# Minibinder variants against a Porphyromonas DUF3127 protein

The target is a DUF3127 domain-containing protein from Porphyromonas.

Target sequence: MNTITGKIIAILPPATGESKKNPGSTWMRQEFVLETQEMYPRKVCFQIWGEDRIKGANIQMDDLVTVEYDIESREYQGRWYTTINGRTVTKGQPMAPNFGPAPTAPQMPGTENSFGPSTPSGADDLPF

Starting binder: DDDIYFYYAVFQRNRNELAAAGGRASPETIDDYERLKRDVRANEFAEFLGDLVEDLLDAARAAQ

Computed backbone of the complex, before any changes:
Amino acid sequence: MNTITGKIIAILPPATGESKKNPGSTWMRQEFVLETQEMYPRKVCFQIWGEDRIKGANIQMDDLVTVEYDIESREYQGRWYTTINGRTVTKGQPMAPNFGPAPTAPQMPGTENSFGPSTPSGADDLPF
Amino acid sequence: DDDIYFYYAVFQRNRNELAAAGGRASPETIDDYERLKRDVRANEFAEFLGDLVEDLLDAARAAQ
């Protein structure tokens, strides 16, 4: 089982549409970027497919997460494409060394509506 | 198994390359998009990507 732990530094806009195979049902995909907490931090962009899985993960900016992921590559027309697929997201907070309870500040509300900042694309960016 | 992940990655690269080229695509690139559209629409798990590839084709043709 592959896992990686890091701080969420980006939540990219979700992609969505309707499934032709099951009319009326929708598909959803979203990318997230975490940054590892090492001496030389690394950034990992991973994706989650499925509206229920994305909502259930409830990823927020600055969350410390441990992601169980798959890496898989496939060749298509002479090029190799690699996917990094998030399967399970676990949130954690570091325990203070003094064994005191963590501060009880209210958690930020985790809703998909918080992904609505405008991201206007220029003419050289495709809207999808 | 999870063909949808790989075909979406193919689509995404093509979309990004079209954007980097300012929306211009060679006839060979347009042929590549047509093949991708056929491949995804024939795939049981990735057929919904056909609409996305159609939008890519429309953008490339409009820039001709």
């Amino acid at each position: 089982m592959n896992t990686i732990t890091g701080k969420i530094i980006a939540i990219l806009p979700p992609a969505t549409g309707e499934s032709k195979k099951n009319p009326g049902s929708t598909w959803m995909r979203q990318e997230f970027v975490l940054e590892t907490q090492e001496m030389y931090p690394r950034k990992v962009c991973f994706q989650i497919w499925g509206e229920d899985r994305i909502k259930g993960a409830n990823i927020q900016m600055d969350d410390l997460v441990t992601v169980e992921y798959d890496i898989e590559s496939r060749e298509y027309q002479g090029r190799w494409y690699t996917t990094i697929n998030g399967r399970t997201v676990t949130k954690g907070q570091p325990m203070a060394p003094n064994f005191g309870p963590a501060p009880t500040a209210p958690q930020m509300p985790g809703t998909e509506n918080s992904f609505g900042p405008s991201t206007p694309s220029g003419a050289d960016d495709l809207p999808f | 198994d999870d063909d949808i992940y790989f075909y979406y990655a193919v689509f995404q690269r093509n979309r990004n390359e079209l954007a980097a080229a300012g929306g211009r695509a060679s006839p060979e690139t347009i042929d590549d998009y047509e093949r991708l559209k056929r491949d995804v629409r024939a795939n049981e798990f990735a057929e919904f990507l056909g609409d996305l590839v159609e939008d890519l084709l429309d953008a490339a043709r409009a820039a001709q």

All structures and binding outcomes here are computed predictions, not measurements.

## Step 1: I4Y

Binder Ile4, in helix 1, rests against target Trp49. Here's the deal with the I4Y variant: it is predicted to bind worse than the starting design, which remains the running best.

Tyr4 lies against target Ala15 and Trp27 instead. The binder shifts, and its Asp2 and Tyr5 lose their bonds to target Arg87. The larger ring probably cannot fit where isoleucine sits.

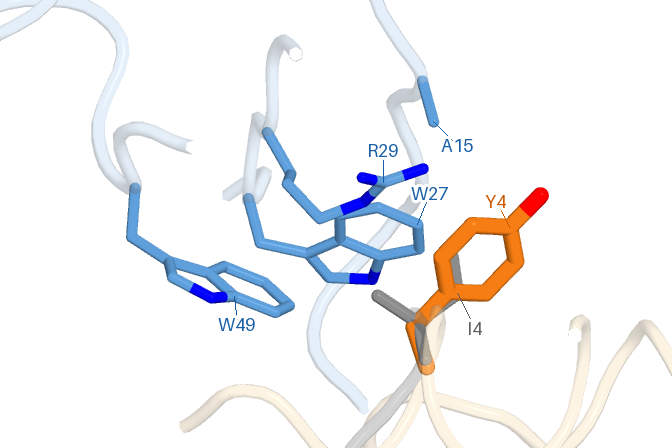
I4Y on the new pose, with the old side chain gray, the new one orange, and target Ala15, Trp27 and Trp49 blue. Dashes in these pictures mark polar contacts in a single prediction; some don't hold up in repeat predictions, and the text doesn't count them.

## Step 2: V10E and F11Y

In helix 1, binder Val10 touches target Tyr76 and Tyr81, while binder Phe11 has no regular partner on the target. Following these substitutions, the complex shows severely impaired binding in the prediction.

The binder cannot be placed reliably. A charge pressed against two aromatic rings is the likely problem, though F11Y may contribute.

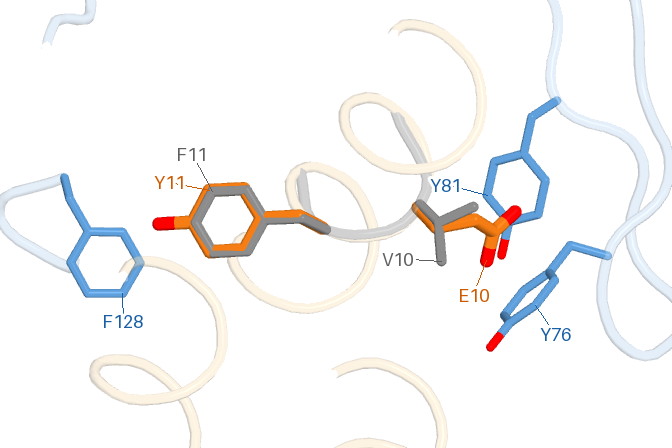
V10E and F11Y overlaid on the earlier pose, with target Tyr76 and Tyr81.

## Step 3: R13H and R15K

Binder Arg13, in helix 1, lies against target Tyr81 and the like-charged Arg79. Binder Arg15 makes no consistent contact. Think of this pair as neutral for predicted binding, so it is not kept.

His13 touches the same two residues, but binder Glu17 loses its salt bridge to target Arg79. That loss may offset any relief from charge repulsion.

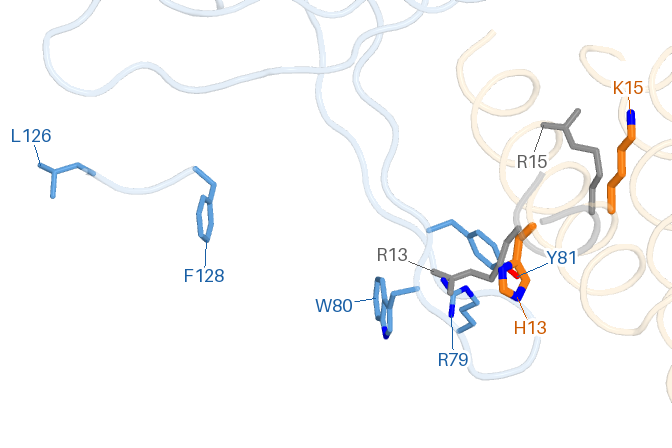
R13H and R15K, with target Arg79, Trp80 and Tyr81.

## Step 4: R15K and R35P

Binder Arg15 has no steady target partner, and Arg35 in helix 2 only grazes target Tyr76 and Gln77. This variant is predicted to bind far worse.

No dependable binding pose emerges. Since R15K is tolerated in step 3, proline is the likelier cause: it lacks a backbone NH and may distort helix 2.

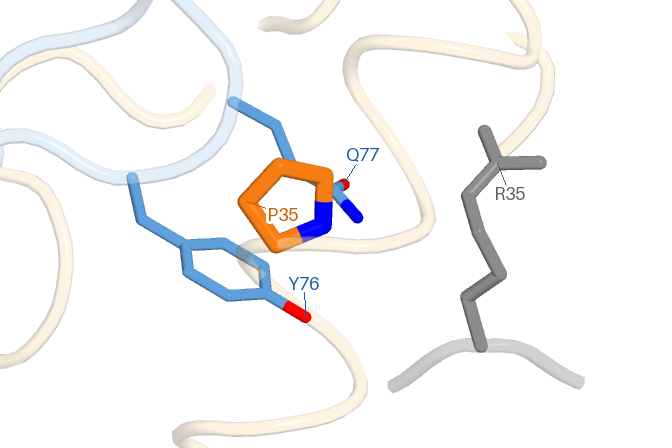
R35P overlaid on the earlier pose, with target Tyr76 and Gln77.

## Step 5: D2G and Y8M

In helix 1, binder Asp2 forms a salt bridge with target Arg87, and binder Tyr8 nestles against target Trp27, Arg29 and Trp49. Following these substitutions, modelled binding is greatly impaired.

The binder's position becomes uncertain. Methionine probably cannot replace a flat ring against the tryptophans, while glycine removes a charge and may loosen the helix.

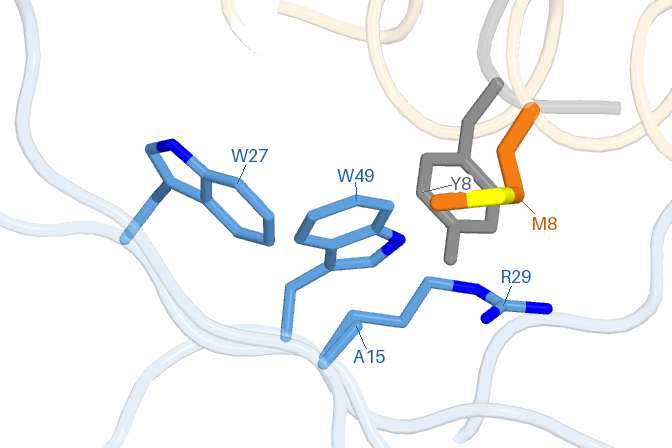
Y8M, with target Trp27, Arg29 and Trp49.

## Step 6: Y8E and Q12E

Binder Tyr8 contacts target Trp27, Arg29 and Trp49, and binder Gln12, one turn along, hydrogen-bonds to that arginine. Think of this pair as a downgrade to predicted binding.

The pose shifts, with Glu8 forming a salt bridge to target Arg29 and Glu12 left without a steady partner. The new charge pair apparently does not repay the lost aromatic packing.

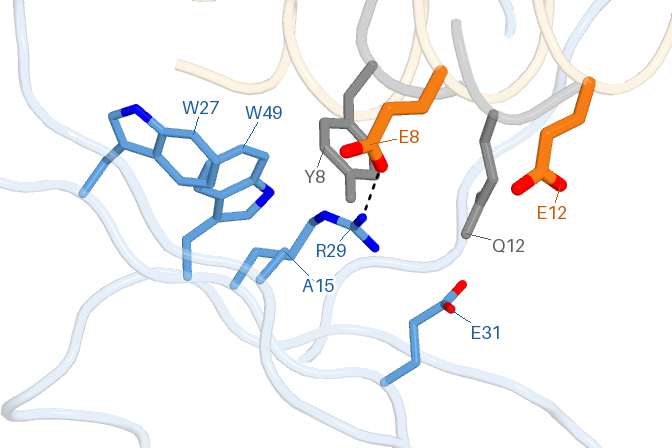
Y8E and Q12E, with target Trp27, Arg29, Glu31 and Trp49.

## Step 7: I4L and D39F

Binder Ile4 touches target Trp49, while Asp39 in helix 2 lies against target Tyr76 and hydrogen-bonds to it. This variant is expected to bind much worse.

It has no trustworthy pose. Phenylalanine adds bulk and cannot make the hydrogen bond, a plausible cause, although leucine's different branching may also matter.

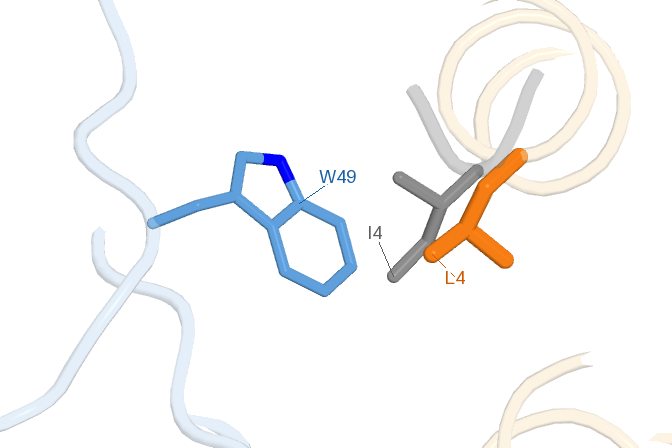
I4L overlaid on the earlier pose, with target Trp49.

## Step 8: R35Q

Binder Arg35 brushes target Tyr76 and Gln77. Following R35Q, the complex shows improved predicted binding, and this variant becomes the running best.

Gln35 touches those residues just as lightly, but binder Asp32 gains a backbone hydrogen bond to target Gln77. A shorter, neutral side chain may let helix 2 settle against this target loop.

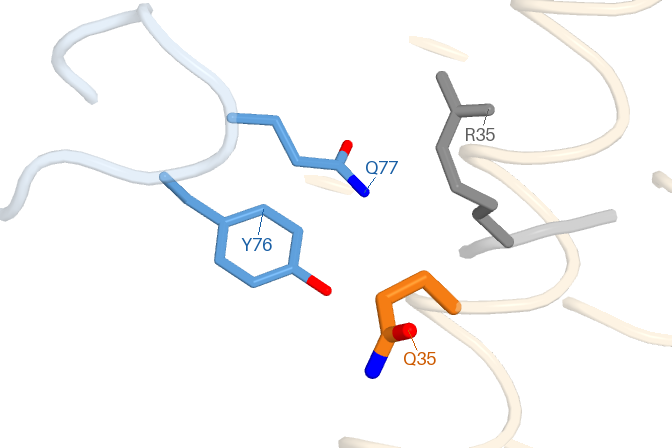
R35Q, with target Tyr76 and Gln77.

## Step 9: D2S and L57I

Binder Asp2 pairs with target Arg87 but also sits near the target's negative Glu72. Binder Leu57, in helix 3, makes no steady contact. Think of this pair as an upgrade to predicted binding, and both are carried forward.

Ser2 hydrogen-bonds to target Arg74, and Ile57 stays off the interface. Hydrogen bonds from binder Tyr5 to target Arg87 and binder Asp32 to target Gln77 drop out. The new bond and reduced repulsion may outweigh the losses, though neither substitution is tested alone.

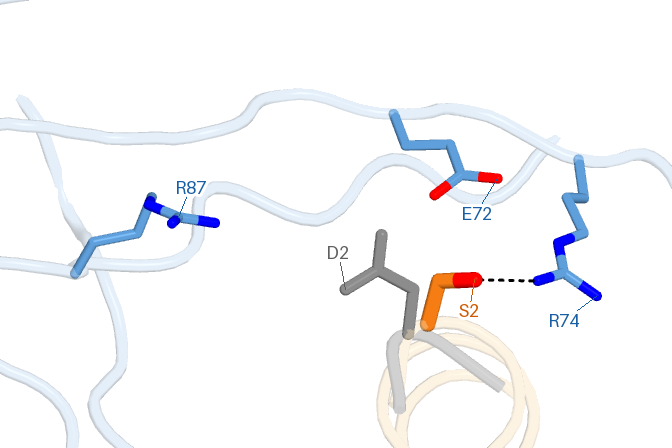
D2S, with target Glu72, Arg74 and Arg87.

## Step 10: Y8I and D32L

Binder Tyr8 sits against target Trp27, Arg29 and Trp49, while Asp32 in helix 2 skims target Gln77. The deal with this variant is that it binds far worse in the prediction.

Leu32 gains packing and a backbone hydrogen bond with target Gln77, but Ile8 leaves both tryptophans and scarcely reaches the arginine. The binder shifts, and its Phe48 parts from target Trp49. Losing the ring is the likely cost.

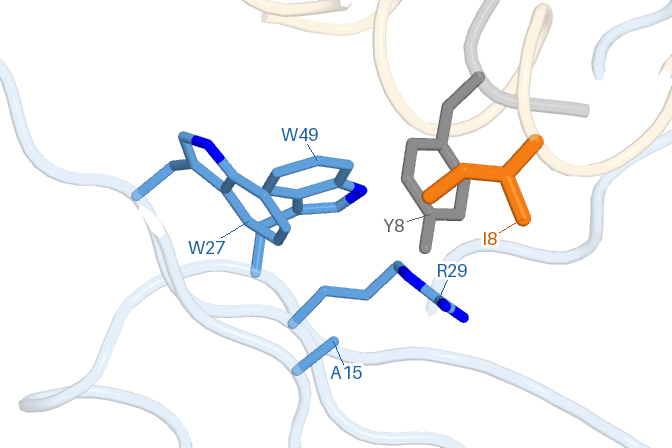
Y8I, with target Trp27, Arg29 and Trp49.

## Step 11: F6E and D39V

Binder Phe6, in helix 1, fits among target Arg74, Glu75, Tyr76 and Tyr81. Binder Asp39 hydrogen-bonds to that same Tyr76. Following these substitutions, computed binding is sharply impaired.

No reliable pose is found. Removing both a ring and a hydrogen-bond partner probably undoes the grip around target Tyr76.

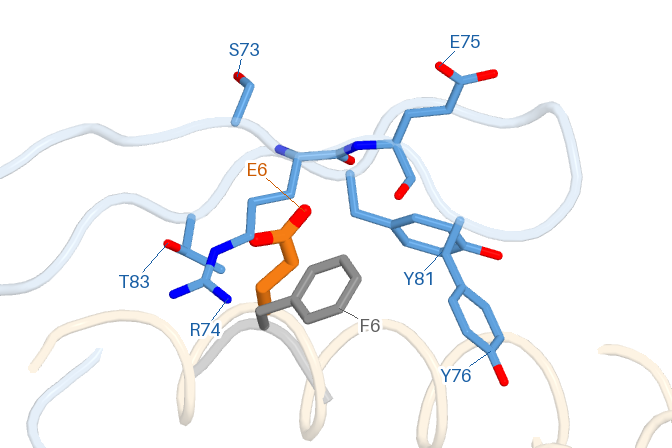
F6E overlaid on the earlier pose, with target Arg74, Glu75, Tyr76 and Tyr81.

## Step 12: F6Y

This substitution adds a hydroxyl to binder Phe6, which contacts target Arg74, Glu75, Tyr76 and Tyr81. Think of F6Y as a large downgrade to predicted binding.

Tyr6 hydrogen-bonds to the backbone of target Glu75 but loses contact with target Tyr81, and binder Glu17 no longer pairs with target Arg79. Accommodating the hydroxyl may pull the ring out of a snug fit.

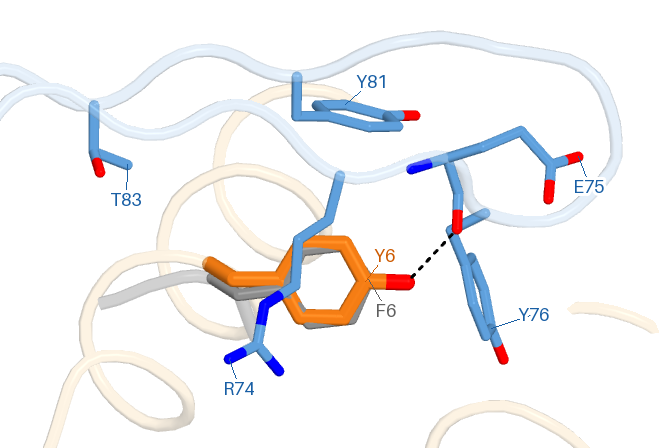
F6Y, with target Arg74, Glu75, Tyr76 and Tyr81.

## Step 13: Y8F

This substitution removes the hydroxyl from binder Tyr8, which contacts target Trp27, Arg29 and Trp49. The Y8F variant is predicted to bind worse.

Phe8 keeps all three partners and adds target Ala15, so local contacts do not explain the result. In helix 3, binder Glu47 leaves target Lys21 and binder Asp51 loses its hydrogen bond to the backbone of target Lys20, which may contribute.

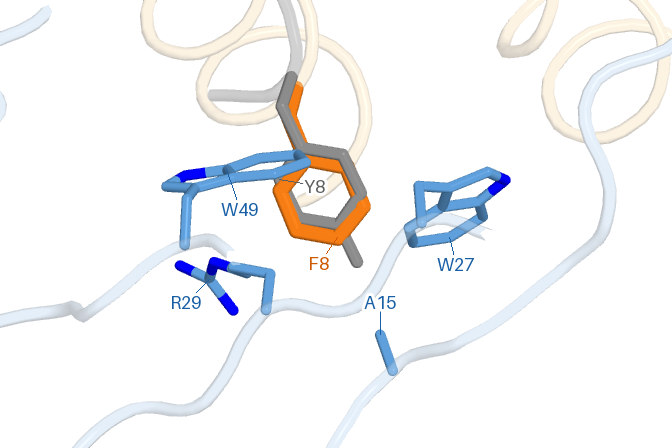
Y8F, with target Ala15, Trp27, Arg29 and Trp49.

## Step 14: R13W and Q35V

Binder Arg13 rests on target Arg79 and Tyr81, and binder Gln35 grazes target Tyr76 and Gln77. Following these substitutions, the complex shows strongly impaired predicted binding.

Both positions keep their partners, but the binder moves and helix 3 loses contacts with target Lys20 and Lys21. Tryptophan's bulk or valine's low helix propensity could be responsible.

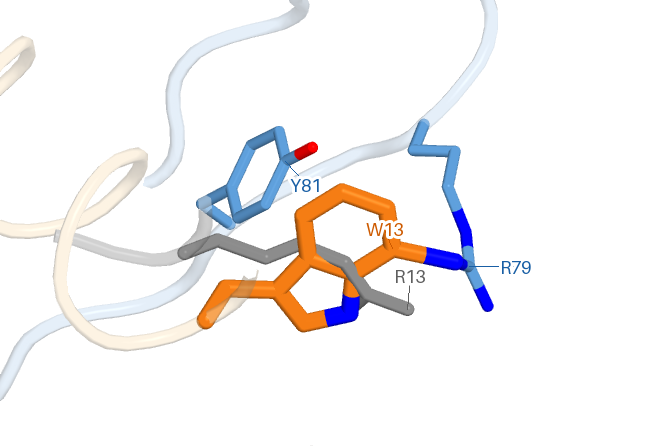
R13W, with target Arg79 and Tyr81.

## Step 15: Q12E and D32R

Binder Gln12 hydrogen-bonds to target Arg29, and binder Asp32 only just reaches target Gln77. Think of this pair as an upgrade to modelled binding, and both join the running best.

Glu12 forms a salt bridge with target Arg29 despite the target's nearby Glu31. Arg32 lies against target Gln77, and binder Arg13 gains a hydrogen bond to the backbone of target Trp80. Either substitution may drive the gain. Unlike in step 6, binder Tyr8 is intact, which probably leaves the arginine available to Glu12.

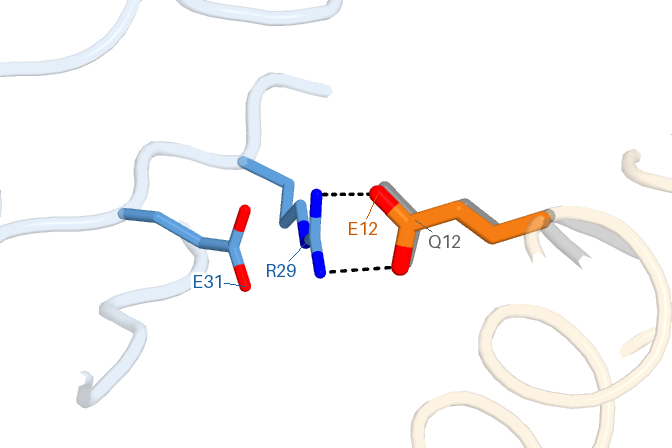
Q12E, with target Arg29 and Glu31.

## Step 16: E12H and R32T

Binder Glu12 pairs with target Arg29, and binder Arg32 leans on target Gln77. This variant is expected to bind worse.

His12 finds no steady partner, and Thr32 makes only glancing contact with the glutamine. Giving up these two interactions likely explains the decline.

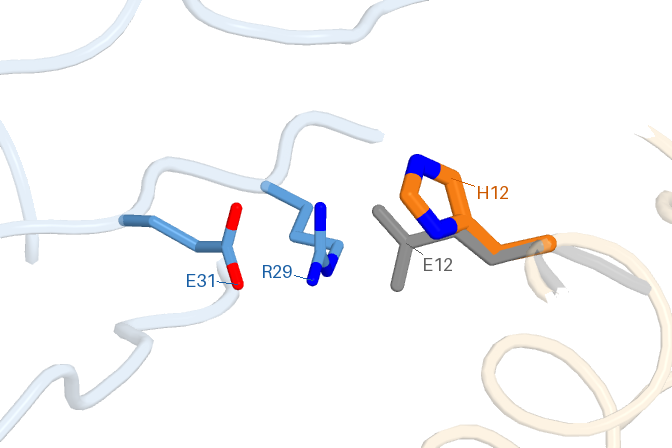
E12H, with target Arg29 and Glu31.

## Step 17: I4S and F48I

Binder Ile4 touches target Trp49, and Phe48 in helix 3 spans target Trp27 and Trp49. Following these substitutions, predicted binding is heavily impaired.

Ser4 still reaches target Trp49, while Ile48 leaves it and contacts target Ser19, Thr26 and Trp27. The two smaller side chains probably cover the tryptophans too thinly.

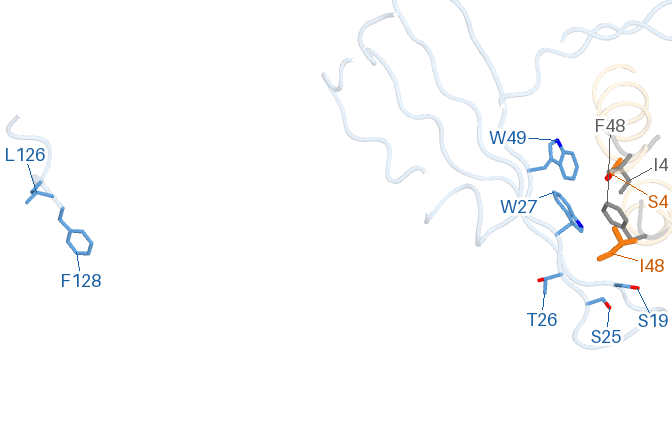
I4S and F48I, with target Ser19, Thr26, Trp27 and Trp49.

## Step 18: F6K and Y7H

Binder Phe6 sits among target Arg74, Glu75, Tyr76 and Tyr81, and binder Tyr7 brushes target Tyr76. Think of this pair as a major downgrade to predicted binding.

The binder cannot be positioned with confidence. Lysine removes the ring and would put a positive charge near target Arg74, a likely cause, though Y7H may add to it.

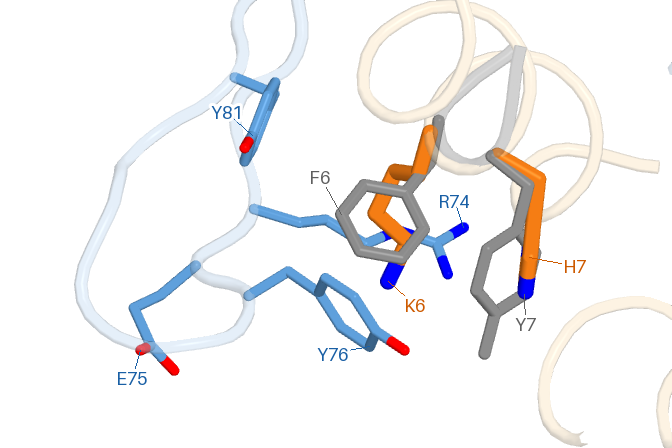
F6K and Y7H overlaid on the earlier pose, with target Arg74, Glu75, Tyr76 and Tyr81.

## The overall best

The design from step 15 carries D2S, Q12E, D32R, R35Q and L57I. It is predicted to bind far better than the start, with a confidently modelled interface.

Final binder: DSDIYFYYAVFERNRNELAAAGGRASPETIDRYEQLKRDVRANEFAEFLGDLVEDLIDAARAAQ

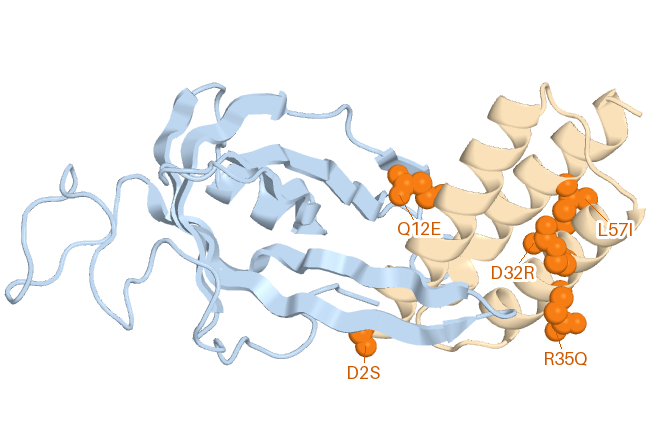
The final complex, with the target pale blue, the binder pale orange and side chains that differ from the start as orange spheres.

## What this target wants

The predictions favor closely fitted cover for two aromatic patches. Target Trp27 and Trp49 are covered by binder Ile4, Tyr8, Phe48 and Leu52, with Tyr5 alongside. Target Tyr76 and Tyr81 are covered by binder Phe6, Ala9, Val10 and Leu36, with a hydrogen bond from binder Asp39. Single substitutions show how exact the preferences are: isoleucine over tyrosine at binder position 4, phenylalanine over tyrosine at 6, and tyrosine over phenylalanine at 8.

Around these patches, the favored design sets acidic side chains against basic ones: binder Asp3, Glu12, Glu17 and Asp51 pair with target Arg74, Arg29, Arg79 and Lys20, respectively. Glutamine is preferred to arginine at binder position 35. Binder Ser2, Glu12 and Arg32 also appear helpful, though each arrives in a double substitution.

The predictions argue against losing the rings at binder positions 6, 8 and 48, placing charge at 6 or 10, adding bulk at 13, putting hydrophobic residues at 39, or introducing proline into helix 2. These cautions are inferred from paired substitutions, so the cost of each alone is uncertain.